The target was the copper chaperone PCu(A)C from a Betaproteobacteria bacterium, possibly a single domain of the protein. The site was a patch of strands and adjoining loops, where methionines and valines lay among polar side chains.

Target sequence: MRNVTGGTWITRALLAAAGLAFAWPGAAQELGISNAWVRAPVAGQKVVAGYVELTSATAAALVGAGSPLAARVEMHATTVEGGVMKMRPVERIELPAKTTVKLAPGGLHLMLVDLSRPLKEGERIPLTLVVAEDGKGKREVRVEAEVRGALGGKPHQRH

Starting design, a 67-residue minibinder: EPFSDEDLERLVRGARRQAPGLSDDEVVFEVMIYVVETNPRLNDESEVAEYRARIRAVVERLRAEEQ

In silico complex, binder last:
């Protein structure tokens, strides 16, 4: 029987609905976010760099970021070519499926511009990431970023 | 925002404190990353080169003072 008019449509609709229903994990679980941090400002600076590691289960892109502590958050890339350090704004950072993309010093990074107050080492601040996923549009993912010293790795916790 | 020589010295000392095994060239590079990535108006190659020269001068001065 090759007549598929009635049965095939119903079967396809149920499979599509089941697939969509499975797509509601918590934001942190659908987008793996780790090692989110910003540098503490030096000497009253109102701009700091921010960094994070992102792993998306599906192909996606980071298309924006924000924080209530900054007038805006920009995405940038730093490169070194022939010993010359250059920085340029980027409008999107591709997140290939199941691949960790690192925003790290000397590469892809965030710039929190026009901070509303000083940041102190060891503080945690809110950061919002805007992610575009194929077939799902854009969504915001909240994360807390650790404020680390102006130059260095993760702050050492003392207790 | 411009960095004073005192600011650059603090950054050099911070880099050395947090990663004591860095060579002088590596310290210059780490401080340059900080300067570039916290100053969106720093786009001119001659200004970048001037900052690099200033940072290197700080690194060399501090090295000489340790001897």
């Amino acid at each position: 029987m090759r007549n598929v008019t009635g049965g095939t449509w119903i079967t396809r609709a149920l499979l599509a609905a089941a697939g969509l229903a499975f797509a509601w994990p918590g934001a942190a679980q659908e987008l793996g976010i780790s090692n989110a941090w910003v540098r503490a400002p030096v000497a009253g600076q109102k701009v700091v760099a921010g960094y994070v590691e992102l792993t998306s289960a599906t192909a996606a892109a980071l298309v924006g970021a924000g924080s209530p502590l900054a007038a805006r958050v920009e995405m940038h890339a730093t490169t070194v070519e022939g010993g010359v350090m250059k920085m340029r704004p980027v409008e999107r950072i591709e997140l290939p499926a199941k691949t960790t993309v690192k925003l790290a010093p000397g590469g892809l990074h965030l710039m929190l511009v026009d901070l509303s107050r000083p940041l102190k080492e060891g503080e945690r601040i809110p950061l919002t990431l805007v992610v575009a996923e194929d077939g799902k549009g854009k969504r915001e993912v909240r994360v807390e970023a650790e404020v680390r010293g102006a130059l260095g790795g993760k702050p050492h916790q003392r207790h | 925002e411009p960095f004073s020589d005192e600011d650059l010295e603090r950054l050099v000392r911070g880099a050395r404190r947090q990663a004591p095994g860095l060579s002088d060239d590596e310290v210059v590079f780490e401080v340059m990353i900080y300067v570039v990535e916290t100053n969106p108006r720093l786009n001119d190659e001659s200004e970048v080169a001037e900052y690099r020269a200033r940072i290197r001068a700080v690194v060399e001065r501090l090295r000489a003072e340790e001897q």

All structures and outcomes here were computed, and none was measured.

The binder's helix 2 made most of the starting interface. Its F29, M32, I33 and V36 gathered around target M85, while Y34 and E37 supplied hydrogen bonds. Helix 1 rested against target L151 and helix 3 against target V84. Each trial mutated the working design, the best binder up to that point.

In trial 1, the interaction made by the M32→R and I33→M variant was predicted to lose much strength against the working design. Both helix 2 positions still touched target M85, and M33 also kept isoleucine's contacts with target P105 and G106. The contacts therefore did not explain the drop, though a charge beside methionine or a more flexible side chain at 33 may have been costly.

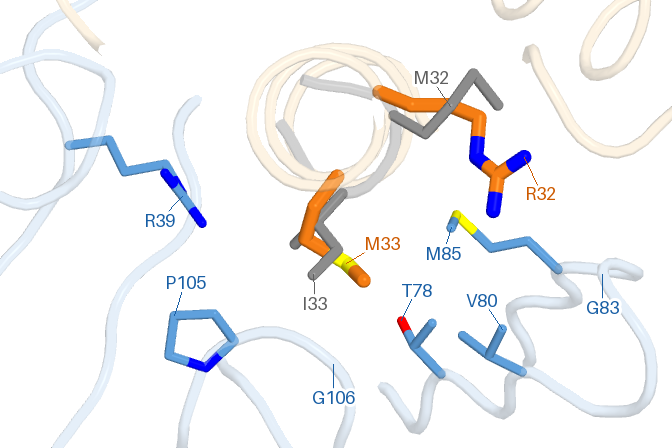
M32→R and I33→M near target M85, P105 and G106, with old side chains in gray, new ones in orange and target residues in blue. Only one of the repeated predictions is pictured each time, with dashes for its possible hydrogen bonds; some don't hold up in repeat predictions, and the text doesn't count them.

With L11→D and E37→Y in trial 2, predicted affinity fell far below that of the working design, and the binder could not be placed with confidence. L11, in helix 1, had lain against target L151. E37, in helix 2, had hydrogen-bonded to target Y51, T78 and the G106 backbone while resting on H109. Either the charge at a hydrophobic contact or the ring in a polar site could have been responsible.

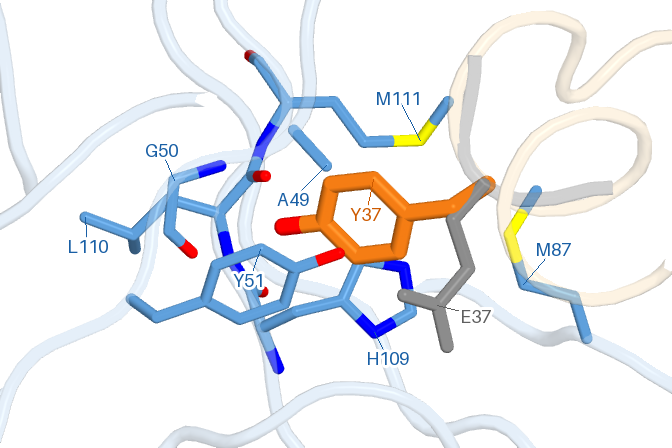
E37→Y near target Y51, M87 and H109, with the variant overlaid on the earlier design's pose.

The affinity conferred by V31→T and E37→T in trial 3 was predicted to trail the working design's by a wide margin. The binding pose was uncertain. V31, in helix 2, had only grazed target L151, so suspicion fell on position 37, where threonine was probably too short to reach glutamate's partners.

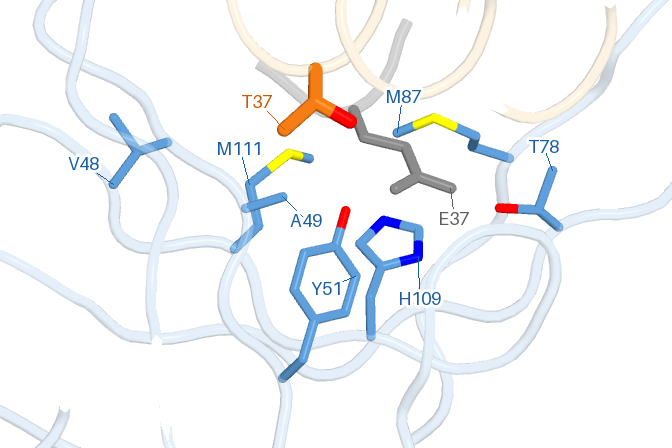
E37→T near target Y51, T78 and H109.

Trial 4 combined I33→Y with E37→Q, and the modelled interaction lost much of its strength. No reliable pose emerged. Glutamine has glutamate's length but lacks its charge and turns one hydrogen-bond acceptor into a donor. Tyrosine may also have crowded the space that I33 had filled between target M85 and P105, so the loss could not be assigned to either mutation.

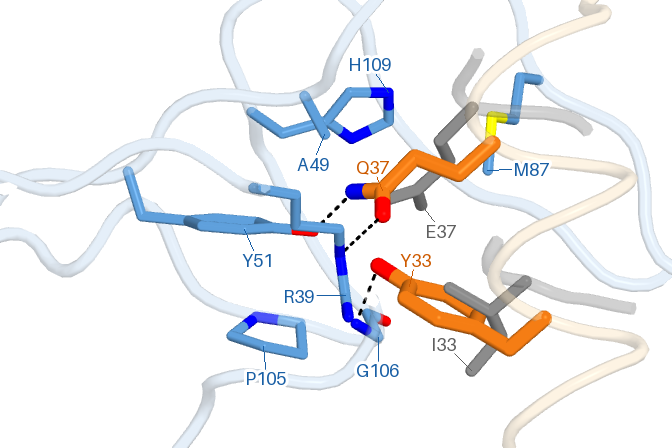
I33→Y and E37→Q near target Y51, P105, G106 and H109.

With E1→S and R10→P in trial 5, predicted affinity stayed about level, and the working design was left as it was. Serine at the N-terminus brushed target Q45 as glutamate had, and neither residue at position 10 in helix 1 made a lasting target contact. Binder Y34 lost its hydrogen bond to the target V42 backbone and binder T38 its contact with target V48, apparently at little cost.

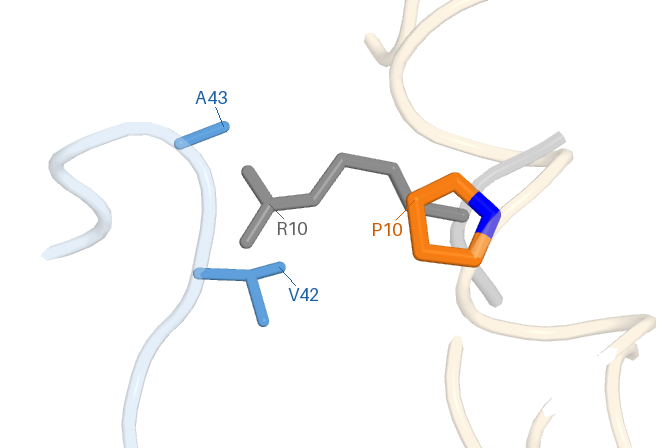
R10→P near target V42 and A43.

The affinity computed for D7→I and T38→W in trial 6 trailed that of the working design. I7, in helix 1, settled against target V42 and A43, which aspartate had hardly reached. At the end of helix 2, W38 exchanged threonine's contact with target V48 for packing and hydrogen bonds with Q45 and V47. Binder P40 lost its own contact with V47, suggesting that the large ring gained its place at a neighbor's expense.

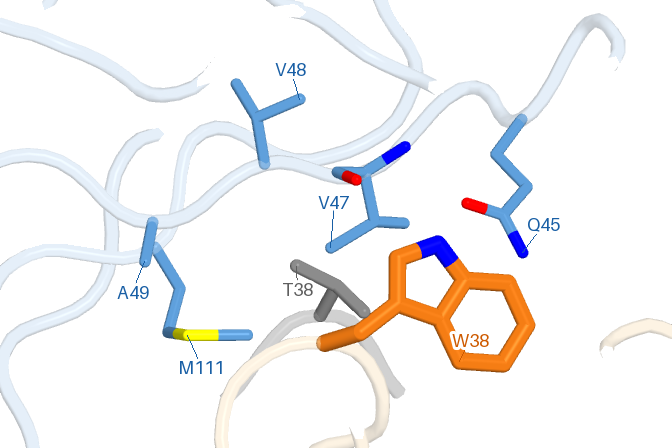
T38→W near target Q45, V47 and V48.

In trial 7, the interaction made by the Q18→R and E37→I variant was predicted to be far weaker than the working design's. Its position on the target was in doubt. Q18, in helix 1, had hydrogen-bonded to the backbone of target L151 and G152, which the longer arginine might not reproduce. Isoleucine at 37 had no polar group to offer target Y51 or T78.

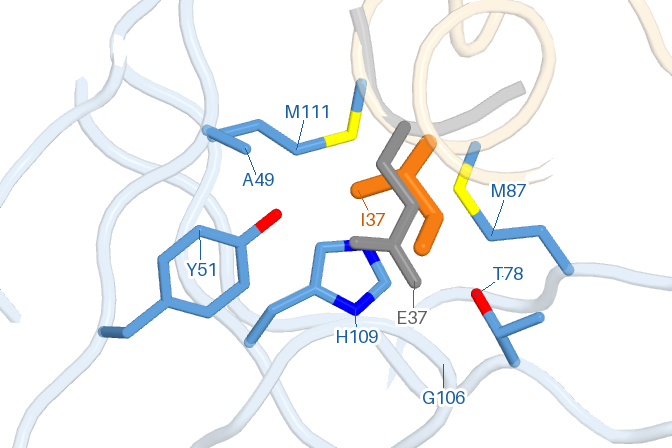
E37→I near target Y51, T78 and H109, with the variant overlaid on the earlier design's pose.

With V36→I and P40→W in trial 8, predicted affinity diminished versus the working design. I36, in helix 2, kept valine's contacts with target M85 and M87, and W40, in the following loop, kept proline's with target V47 and M111. The extra bulk found no new partners, and losing proline may have loosened the loop.

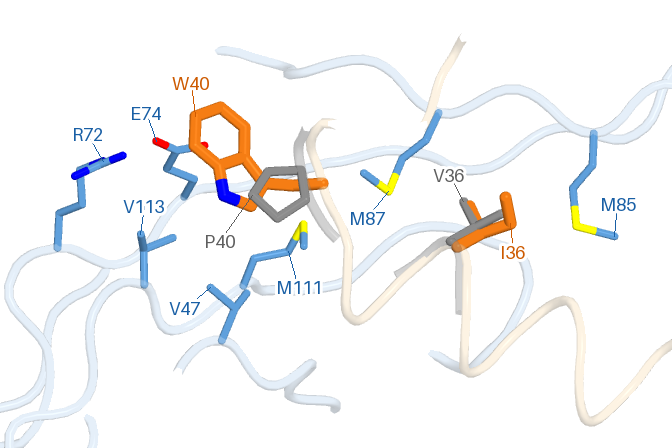
V36→I and P40→W near target V47, M85, M87 and M111.

The affinity conferred by E1→F and T38→S in trial 9 was predicted to exceed that of the working design. Where glutamate had only skimmed target Q45, F1 lay across A43, G44 and Q45, a loop whose small residues can leave room for a flat ring. S38 gave up threonine's contact with target V48 and only lightly touched Q45, V47 and M111. The ring offered a plausible explanation, but neither mutation was tested alone. Both were carried forward.

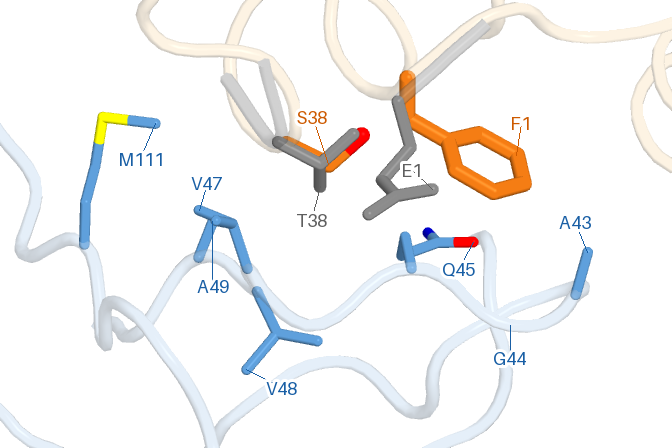
E1→F and T38→S near target A43, G44, Q45 and V48.

In trial 10, the I33→V and E45→W variant lost predicted strength against the new working design. V33 touched target M85, P105 and G106 as isoleucine had, with one carbon less to fill the space. In helix 3, W45 still lay against target V84 and K86 but could not form glutamate's salt bridge to K86. Binder F1 also lost target G44, and binder Q18 its hydrogen bond to target G152.

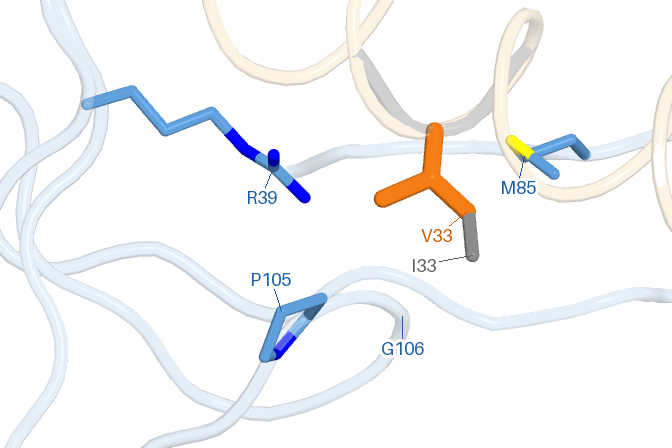
I33→V near target M85, P105 and G106.

With Y34→E and A49→L in trial 11, predicted affinity improved over the working design. Y34 had touched target R39, V42, A150 and L151 and hydrogen-bonded to Q45 and the backbone of A40 and V42. E34 kept only R39, but now paired with its positive charge in a salt bridge. In helix 3, L49 reached target V84, a hydrophobic contact that alanine had not made.

Elsewhere, binder Q18 gained packing against target A150 and G153 and binder E30 against target L151, while Q18's hydrogen bond to target G152 and binder E45's salt bridge disappeared. The new charge pair, the leucine or both may have outweighed the losses. The two mutations joined the working design.

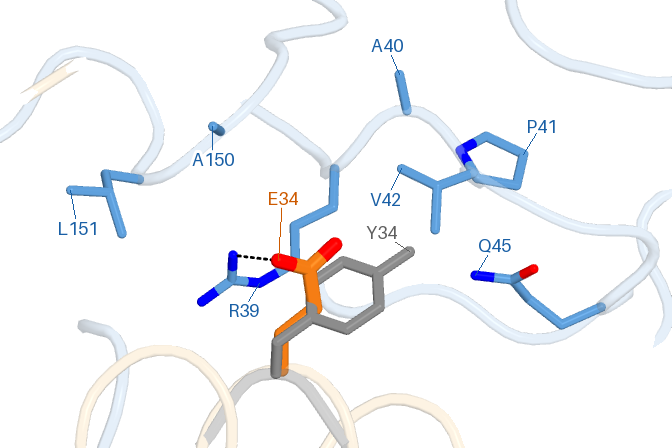
Y34→E near target R39, V42, A150 and L151.

The affinity computed for E37→D and N43→A in trial 12 fell far short of the working design's. D37 retained the hydrogen bonds to target Y51, T78 and G106 and added one from its backbone to target H109. A43, in the binder loop after helix 2, lost asparagine's faint contact with target M87. These changes did not account for so large a drop, though the shorter acid may have held its partners only under strain. Binder F1 also shifted from target A43 and G44 to V47.

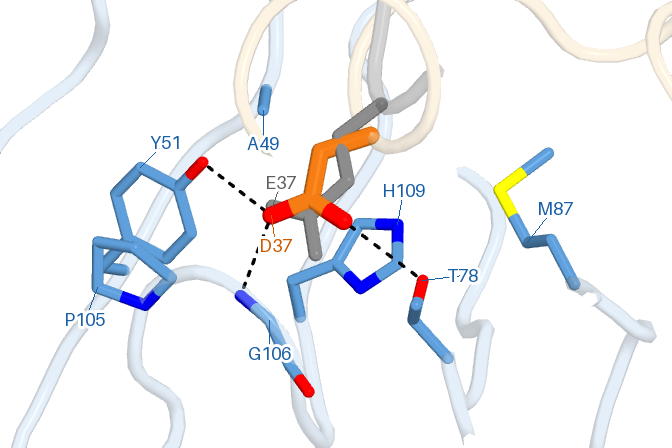
E37→D near target Y51, T78, G106 and H109.

In trial 13, the interaction made by the A15→I and I33→S variant was predicted to weaken sharply against the working design. I15, in helix 1, added target A150 to alanine's contact with L151, while binder Q18 lost A150. S33 hydrogen-bonded to target R39 and still touched M85 and P105, but no longer G106. A small polar side chain probably covered this hydrophobic patch poorly.

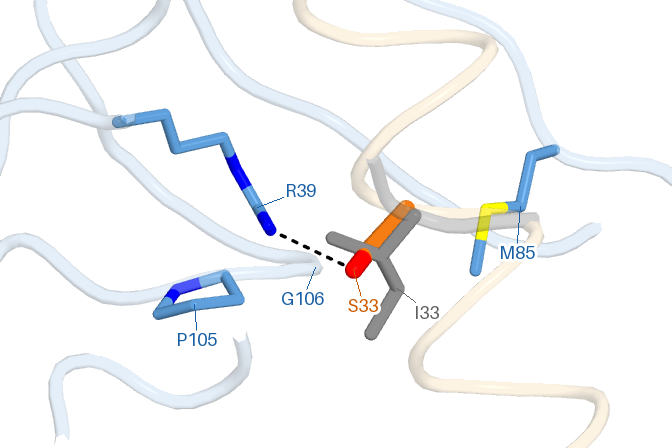
I33→S near target R39, M85, P105 and G106.

With P40→W and E45→F in trial 14, predicted affinity declined from the working design. W40 stayed on target V47 but traded M111 for V113, and F45 touched target V84 just as glutamate had. Tryptophan at 40 had now accompanied a loss with different partner mutations, suggesting that the compact proline suited this loop better.

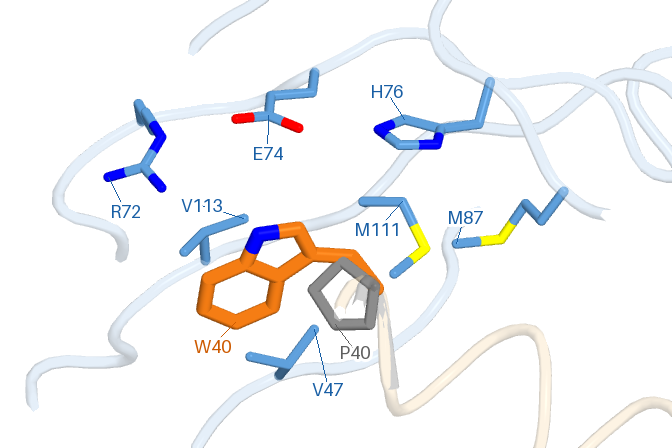
P40→W near target V47, M111 and V113.

The affinity conferred by F3→Y and I33→Q in trial 15 was predicted to trail that of the working design. Near the N-terminus, Y3 replaced phenylalanine's packing against target Q45 with a hydrogen bond and reached target V42. Q33 kept isoleucine's partners but put an amide on a largely nonpolar surface, a possible cost. Among other shifts, binder L11 lost target V42 and binder V36 lost target M87.

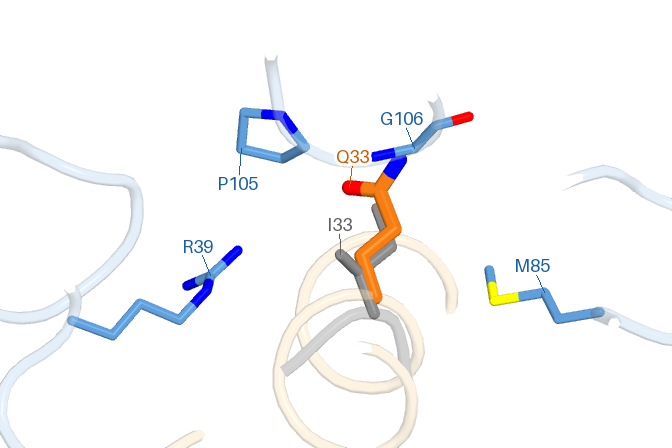
I33→Q near target M85, P105 and G106.

In trial 16, the R10→Y and I33→H variant lost much predicted strength against the working design. Y10 reached target A150 and R158, whereas arginine had only brushed target V42, but binder L11 and Q18 lost target V42 and A150, respectively. H33 still touched target M85, P105 and G106. Its flat, polar ring may have fitted them less well than isoleucine's branched chain.

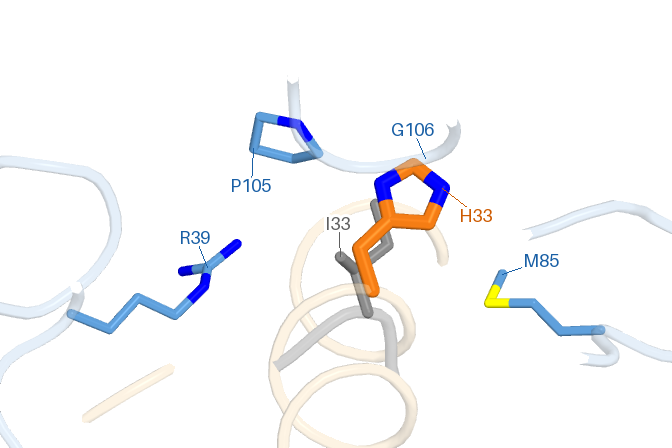
I33→H near target M85, P105 and G106.

With E34→K and R52→N in trial 17, predicted affinity dropped far below the working design's, and no dependable pose was found. Lysine replaced the acid that had paired with target R39, which would be expected to turn attraction into repulsion. In helix 3, asparagine was probably too short to keep R52's hydrogen bond to the target G83 backbone.

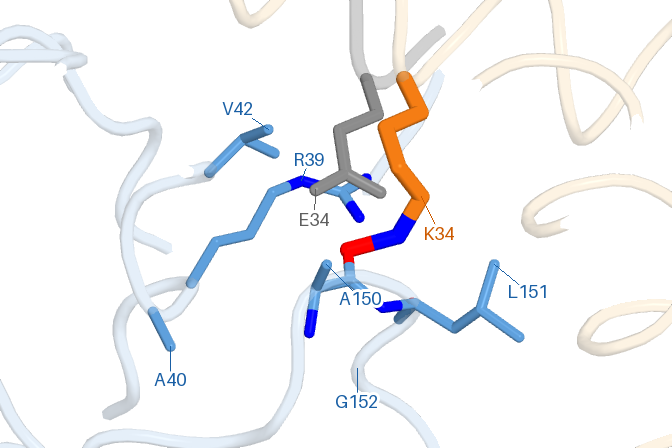
E34→K near target R39, A150 and L151.

The best design overall came from trial 11 and carried E1→F, Y34→E, T38→S and A49→L. It was predicted to bind far better than the starting design, with a confidently modelled interface.

Final sequence: FPFSDEDLERLVRGARRQAPGLSDDEVVFEVMIEVVESNPRLNDESEVLEYRARIRAVVERLRAEEQ

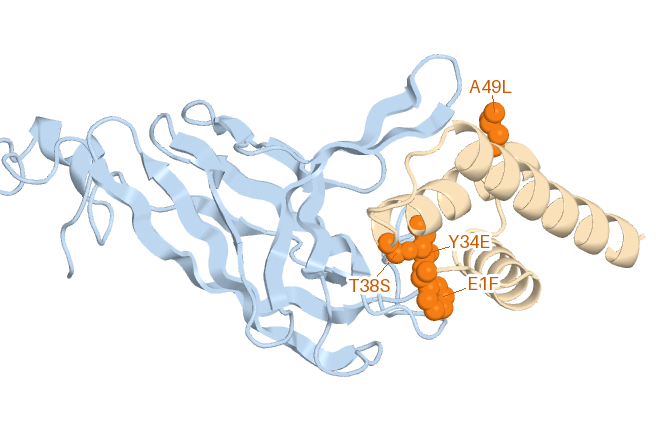
The whole final complex, with the target in pale blue, the binder in pale orange and side chains that differ from the start as orange spheres.

Because mutations came in pairs, preferences at single positions remained inferences. The predictions most consistently favored two helix 2 residues: glutamate at 37, bonded to target Y51, T78 and G106, and isoleucine at 33, against target M85, P105 and G106. Every variant that replaced either fared worse, even with near relatives such as aspartate or valine. Binder F29, M32 and V36 completed the hydrophobic cover over target M85.

Around that core, the predictions favored an acid at binder position 34 facing target R39, an aromatic ring at 1 on the target A43–Q45 loop, a small residue at 38, proline at 40 and leucine at 49 against target V84. The best design also kept binder A15 and Q18 against target L151, and binder R52 within reach of target G83. The predictions argued against polar or aromatic residues at 33, positive charge at 32 or 34, tryptophan at 38 or 40, and aromatic rings at 45.